# A minibinder against the KH-like domain of Der

The starting design is a 93-residue minibinder that rests its third and fourth helices against the KH-like domain of the GTPase Der from Mycoplasmopsis agalactiae. None of these binders has been made or tested; structures and binding effects alike are computed.

Target sequence: REIKPSVLTNLIRESQLIQPAPPYNGGRLNIYFARKTENKIPTFIFFVNNKKFVHFSYQRFLEKQIRQNIEYTGCPINIIFKNKS

Starting design: MPHKKELRKLIKKGRKLAIAIDNDSSVFPEKSKKVVKILKRQEKLLGKRADEDILAMLRALADFAEEGNPRKAKEFAGVADFMLEEIEEIVNQ

Computed backbone of the complex, before any changes:
Amino acid sequence: REIKPSVLTNLIRESQLIQPAPPYNGGRLNIYFARKTENKIPTFIFFVNNKKFVHFSYQRFLEKQIRQNIEYTGCPINIIFKNKS
Amino acid sequence: MPHKKELRKLIKKGRKLAIAIDNDSSVFPEKSKKVVKILKRQEKLLGKRADEDILAMLRALADFAEEGNPRKAKEFAGVADFMLEEIEEIVNQ
């Protein structure tokens, strides 16, 4: 199912306002942009300051936000984090 | 290379506008359109070097600018800054 990058980015940025990422591995995760690729398994790419700041519990929160707001409940999805620069 | 100099000038111009938008959401409707114009010019200059990530960011920024909602100013500024950094990395290869 298609989703515009602007819509996905808005969802993810609003999710960060609801539950900011916890400090982890020396920093706090910030997600600037998100997009979905065209794959058999939906793959969401989050563009972040540093992927080493991703705590597993925060990744689960983001997956929950995607599943609740986009019709992917019960479907396998992939999440990829890409660093700035 | 002539494109490198123009791309660098456009990065500087785009950053100034993005900072202005981040500092004052009331300028968002006008200045976001200027940013999108700059980024479209950069995409054209990059040609095939504008990958799927850059194209997706440009599409999102164009959507935010068309909507014109000042509440989205900080989101716009963040994506614009990210895209300009990605373009700068391409230019500096």
């Amino acid at each position: 199912r298609e989703i515009k990058p602007s819509v996905l980015t808005n969802l993810i940025r609003e999710s960060q306002l609801i539950q900011p990422a916890p400090p982890y591995n020396g920093g706090r995760l910030n997600i600037y942009f998100a997009r979905k690729t065209e794959n058999k398994i939906p793959t969401f790419i989050f563009f972040v300051n540093n992927k080493k700041f991703v705590h597993f519990s925060y990744q689960r929160f983001l997956e929950k936000q995607i599943r609740q707001n986009i019709e992917y409940t019960g479907c396998p999805i992939n999440i990829i984090f890409k660093n700035k620069s | 290379m002539p494109h490198k100099k123009e791309l660098r000038k456009l990065i500087k111009k785009g950053r100034k506008l993005a900072i202005a938008i981040d500092n004052d959401s009331s300028v968002f409707p006008e200045k976001s359109k200027k940013v999108v114009k700059i980024l479209k010019r950069q995409e054209k200059l990059l040609g095939k070097r504008a990958d799927e990530d850059i194209l997706a960011m440009l599409r999102a920024l164009a959507d935010f600018a068309e909507e014109g909602n000042p509440r989205k100013a900080k989101e716009f500024a963040g994506v614009a800054d990210f895209m300009l950094e990605e373009i700068e990395e391409i230019v500096n290869q």

Binder helix 3 covers the target's helical P5 and S6 and reaches its strand residues F33, R35, F47 and K82. Helix 4 runs from target R13, past the aromatic Y32, F33 and F47, to the target's loop residues K84 and S85.

## The two contact helices

The first mutant changes A to E at position 56 and F to W at 82. Binder A56 nestles against target P5, F33 and R35, and F82 against target Y32, F47 and K84. Would it be expected to lose grip?

Yes, its predicted grip loosens greatly, and it has no reliable placement. Crowding at either site could be responsible.

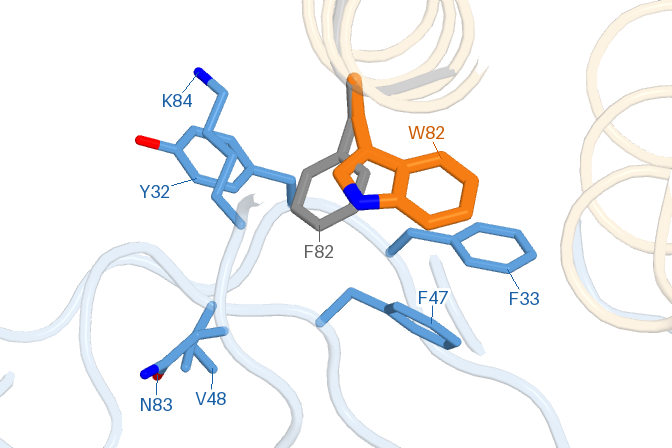
F to W at 82, overlaid on the earlier pose, with the old side chain gray, the new one orange, and target residues including Y32, F47 and K84 blue. Throughout, dashed lines are the polar contacts of just the one model drawn; the text follows the consensus of the predictions, so the two can differ.

The next changes E to W at position 52 and D to Q at 81, replacing acids that form salt bridges with target R35 and K84, respectively. Is predicted binding diminished?

Yes, severely, and the pose is uncertain. Losing both charge pairs together may be the cause.

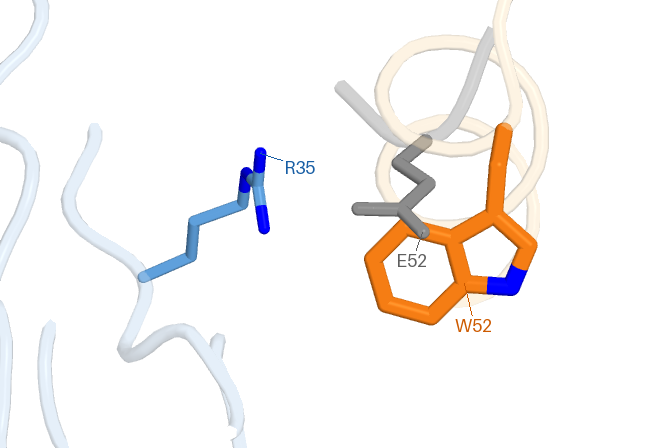
E to W at 52, overlaid on the earlier pose beside target R35.

Binder A60 lies against target P5 and S6, and F82 against target Y32, F47 and K84. What follows from A to F at position 60 with F to W at 82?

Predicted binding is impaired, and no dependable arrangement emerges. Both changes add bulk where there may be little room, though neither is tested alone.

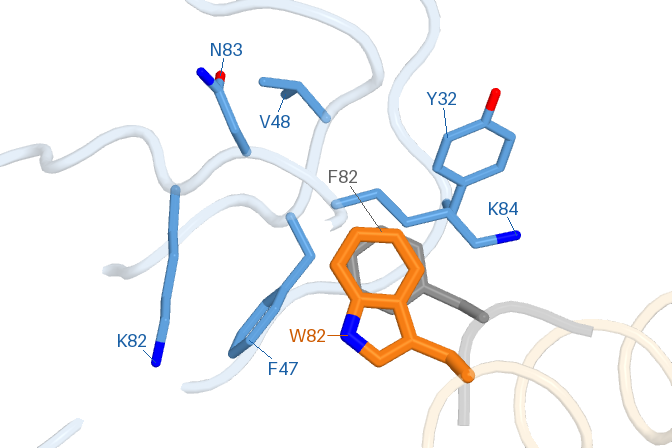
F to W at 82, with target Y32, F47 and K84.

Binder E75 leans on target R13. Would E to L at position 75 be expected to loosen the grip?

No, the predicted grip tightens greatly, and this becomes the working design. L75 meets target T9 and N10 as well as R13. Leucine probably fits the nonpolar parts of these side chains without the cost of stripping water from a charge.

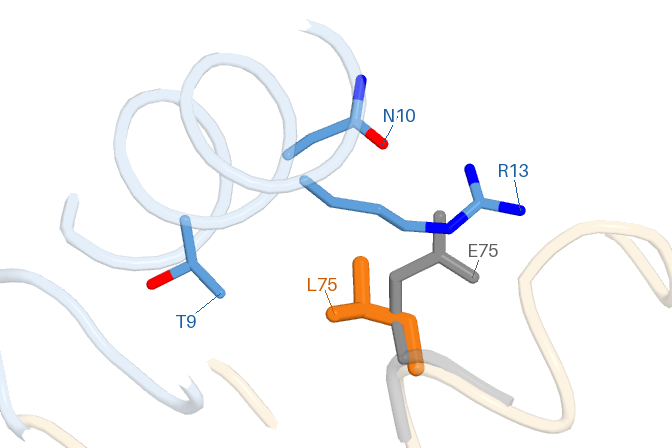
E to L at 75, with target T9, N10 and R13.

## Helix 3 and the surface beneath it

Binder A56 touches target P5, F33 and R35, while F64 touches target S6. Do A to W at position 56 and F to Y at 64 diminish predicted binding?

Yes, sharply. W56 adds target K36 and a hydrogen bond to the A34 backbone, and Y64 hydrogen-bonds to the target helix. However, binder D53 loses its bridge to target K82, and L75 leaves target N10. The larger rings may gain local contacts by unseating others.

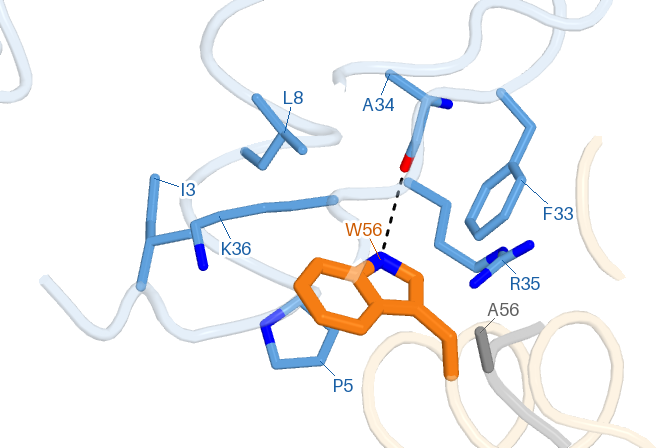
A to W at 56, with target P5, F33, A34, R35 and K36.

Binder D53 forms salt bridges with target R35 and K82 and touches F47. How does D to G at position 53 affect binding?

Predicted binding is heavily impaired. The binder sits differently, with G53 just brushing target P22 and H55. The aspartate probably anchors the original pose, and glycine may also weaken the helix.

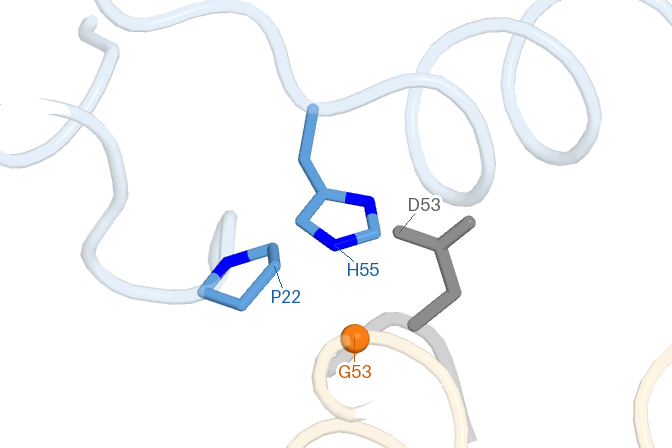
D to G at 53 near target P22 and H55, with the old binder overlaid on the new pose.

Binder R59 only grazes target P5. Would R to F at position 59 be expected to cost grip?

No, the predicted grip stays about the same, and the change is not kept. F59 finds no lasting partner, so it probably replaces little with little, although binder F82 now reaches target F33.

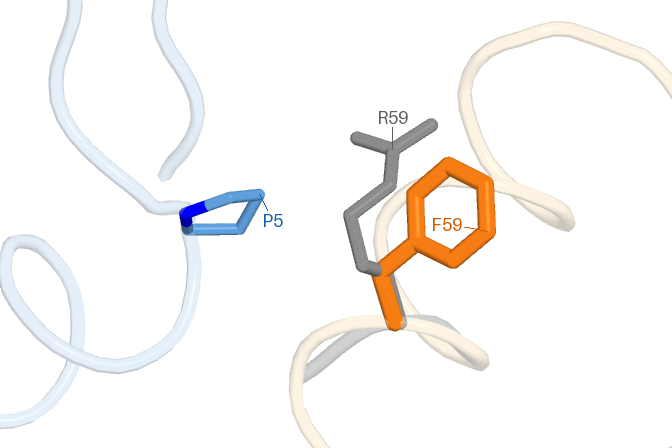
R to F at 59, with target P5.

## Around target R13

Binder L75 rests on target T9, N10 and R13. Is predicted binding diminished by L to M at position 75?

Yes, greatly. M75 touches the same residues, so the contacts do not explain the loss. A branched side chain may fit more snugly than flexible methionine.

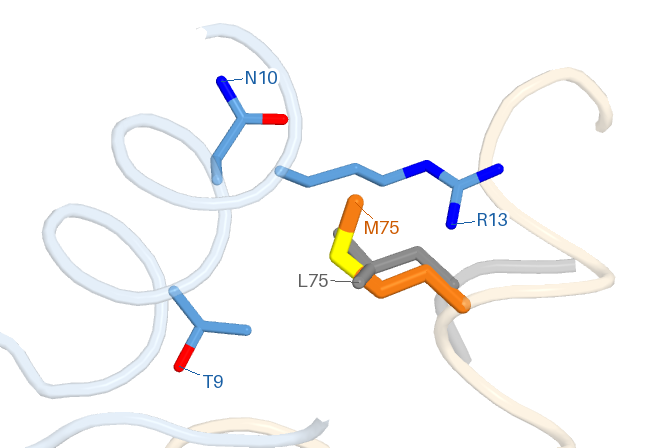
L to M at 75, with target T9, N10 and R13.

Binder G78 makes no consistent contact with the target. What is the effect of G to E at position 78?

Predicted binding is essentially unchanged, and glycine stays. E78 forms a salt bridge with target R13 and meets Y32, but the cost of desolvating and ordering it may cancel the gain.

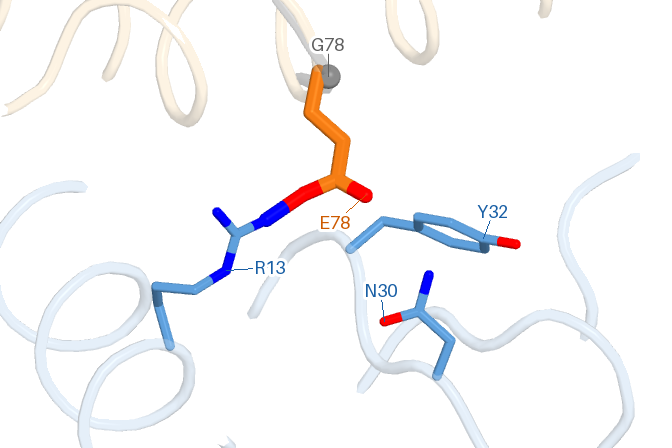
G to E at 78, with target R13, N30 and Y32.

## The polar rim

Binder D63 hydrogen-bonds to target S6, and E85 pairs with target K84. Would D to S at position 63 with E to D at 85 be expected to lose grip?

Yes, the predicted grip is far looser, with no trustworthy pose. The shorter side chains may miss their partners, though their effects cannot be separated here.

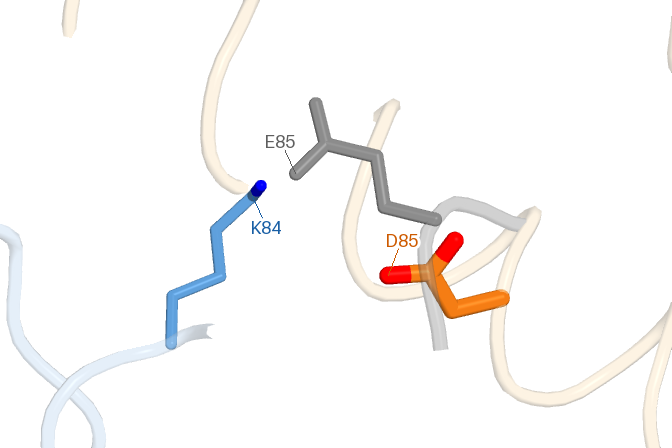
E to D at 85, with target K84.

Does E to R at position 85, replacing that same partner of target K84, diminish predicted binding?

Yes, it does. Binder R85 puts a positive charge near the target lysine, probably turning attraction into repulsion.

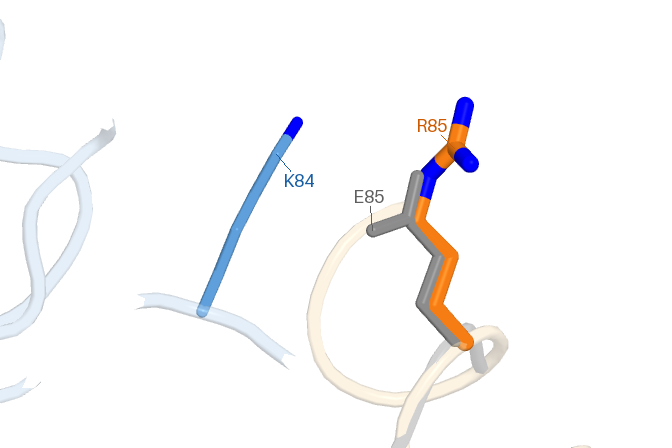
E to R at 85, with target K84.

Binder E52 bridges to target R35, and A56 fits against target P5, F33 and R35. What comes of E to K at position 52 with A to E at 56?

Predicted binding is impaired. K52 touches target R35 without a salt bridge, while E56 keeps alanine's neighbours. Like charges meeting, or an acid becoming partly buried, could explain the loss.

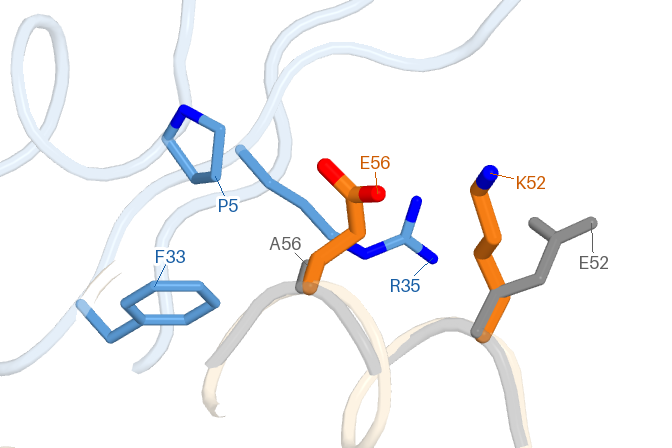
A to E at 56 and E to K at 52, with target P5, F33 and R35.

Another mutant changes E to Q at position 52, the partner of target R35, and E to Y at 86, which hydrogen-bonds to the backbone of target S85. Would its modelled grip loosen?

No, the predicted grip is much the same, and neither change is kept. Q52 only skims target R35, and Y86 has no stable contact. The original interactions may be too exposed to contribute much here.

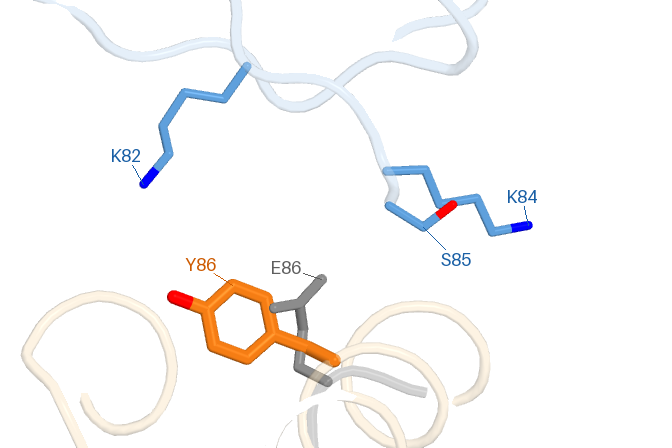
E to Y at 86, with target K82, K84 and S85.

Binder R59 lightly brushes target P5, as E89 does target S85. Do R to E at position 59 and E to Q at 89 diminish predicted binding?

No, it is enhanced, and both join L75 in the working design. E59 settles against target P5, Q89 against target S85, and F82 gains target F33. An acid may also suit nearby target K4, but neither change can be credited alone.

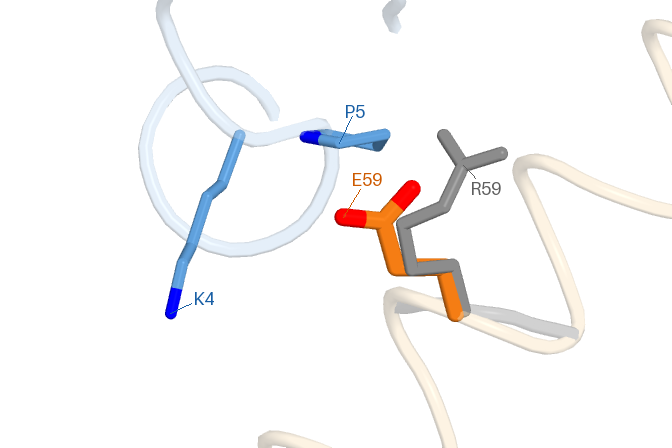
R to E at 59, with target K4 and P5.

## Along the target's helix

The backbone of binder R71 hydrogen-bonds to target R13, and L75 now touches target N10 and R13. How do R to D at position 71 and L to I at 75 affect binding?

Predicted binding is about unchanged, so the working design stands. D71 disengages and I75 keeps only target R13, while binder E86 gains a hydrogen bond to target S85. Branched isoleucine may be an adequate substitute for leucine.

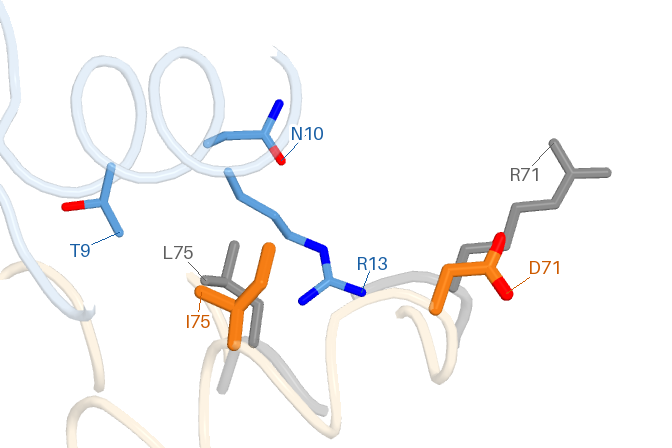
L to I at 75 and R to D at 71, with target T9, N10 and R13.

Binder A56 sits among target P5, F33 and R35, and Q89 rests on target S85. Would A to K at position 56 with Q to S at 89 be expected to lose grip?

Yes, the predicted grip loosens greatly. Neither new residue holds a target contact. Lysine is the likelier cause, being long and positive at a snug site beside target R35.

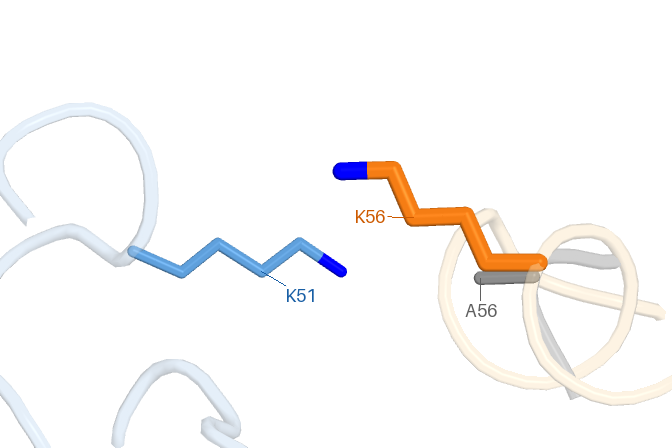
A to K at 56 with target K51, the old binder overlaid on the new pose.

Binder D63 lies against target S6 and hydrogen-bonds to it. Is predicted binding diminished by D to W at position 63?

Yes, drastically. W63 still touches the serine but loses the hydrogen bond, and binder E59 shifts from target P5 to S6. Contacts with target N10 and F33 are disturbed too, suggesting that the bulky ring unsettles the wider fit.

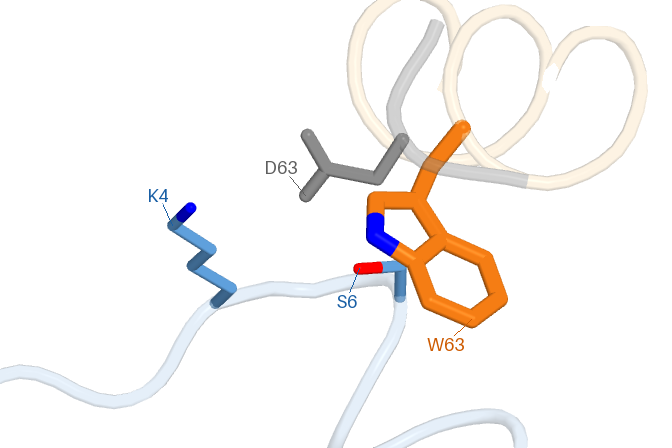
D to W at 63, with target K4 and S6.

## The target's terminal loop

Binder E85 forms a salt bridge with target K84, and Q89 touches target S85. What results from E to S at position 85 with Q to A at 89?

Predicted binding improves, and both enter the working design. The small residues scarcely reach the target, and binder D81 also loses its bridge to K84. However, E86 engages target S85 more fully and F82 adds target Y32. Trimming these side chains may let the target loop settle better.

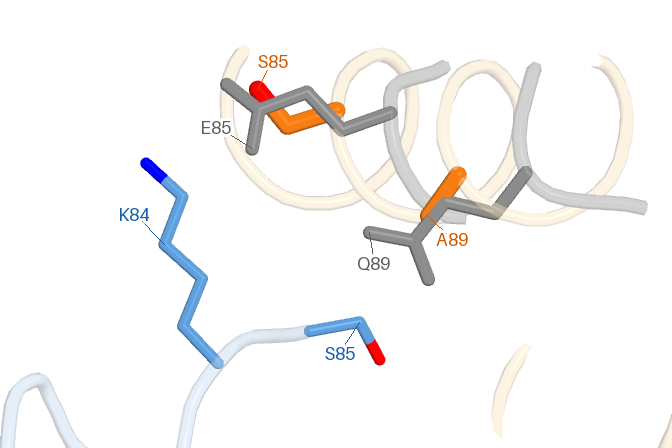
E to S at 85 and Q to A at 89, with target K84 and S85.

Binder E86 now hydrogen-bonds to both the backbone and side chain of target S85. Would E to F at position 86 be expected to loosen the grip?

Yes, the predicted grip loosens. F86 lies against target F47, K84 and S85, but the hydrogen bonds vanish and binder F82 loses target F33. Tyrosine is tolerated in the earlier paired mutant, so the glutamate may matter more once it is more fully engaged.

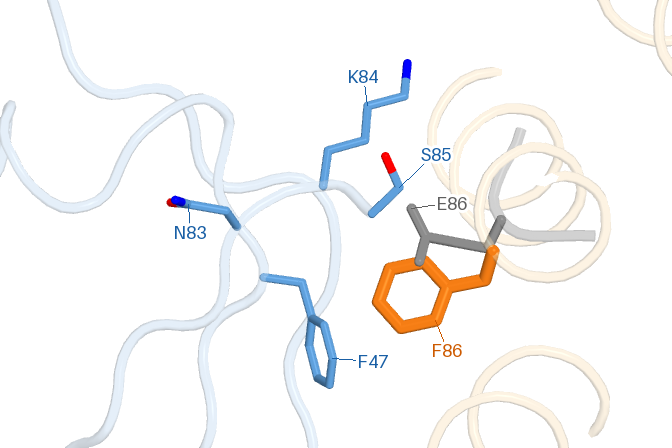
E to F at 86, with target F47, N83, K84 and S85.

## The whole interface

The best design carries R to E at position 59, E to L at 75, E to S at 85 and E to A at 89. Its predicted binding is far better than the starting design's, and its interface is modelled with confidence.

Final design: MPHKKELRKLIKKGRKLAIAIDNDSSVFPEKSKKVVKILKRQEKLLGKRADEDILAMLEALADFAEEGNPRKAKLFAGVADFMLSEIEAIVNQ

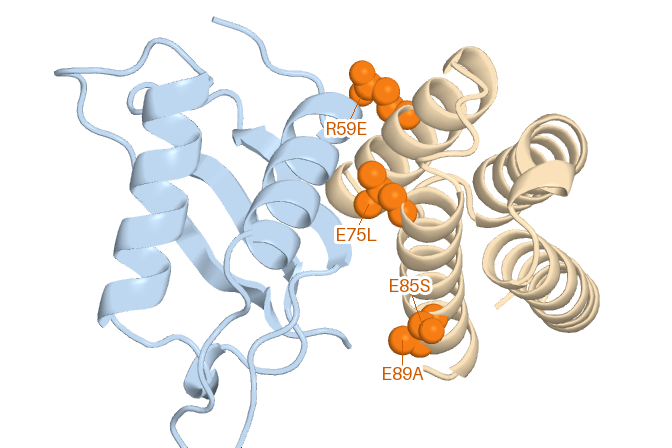
The final complex, with the target pale blue, the binder pale orange and side chains that differ from the start as orange spheres.

On helix 3, the predictions favor aspartate at 53 to pair with target R35 and K82, and aspartate at 63 to hydrogen-bond with target S6. Between them they favor small alanines at 56 and 60, although that evidence comes from paired changes.

On helix 4, they favor a branched hydrophobic residue at 75, with leucine giving the clearest gain. Phenylalanine at 82 covers the target's aromatic patch, with binder M57 and V79 alongside on target F33. Near the target loop, they favor glutamate at 86 with small residues at 85 and 89.

They disfavor glycine at 53, tryptophan at 63, methionine or glutamate at 75, arginine at 85 and phenylalanine at 86. Every mutant with extra bulk at 56, 60 or 82 also fares worse. Across these models, a close central fit and a few well-placed acids appear to matter more than additional salt bridges at the rim.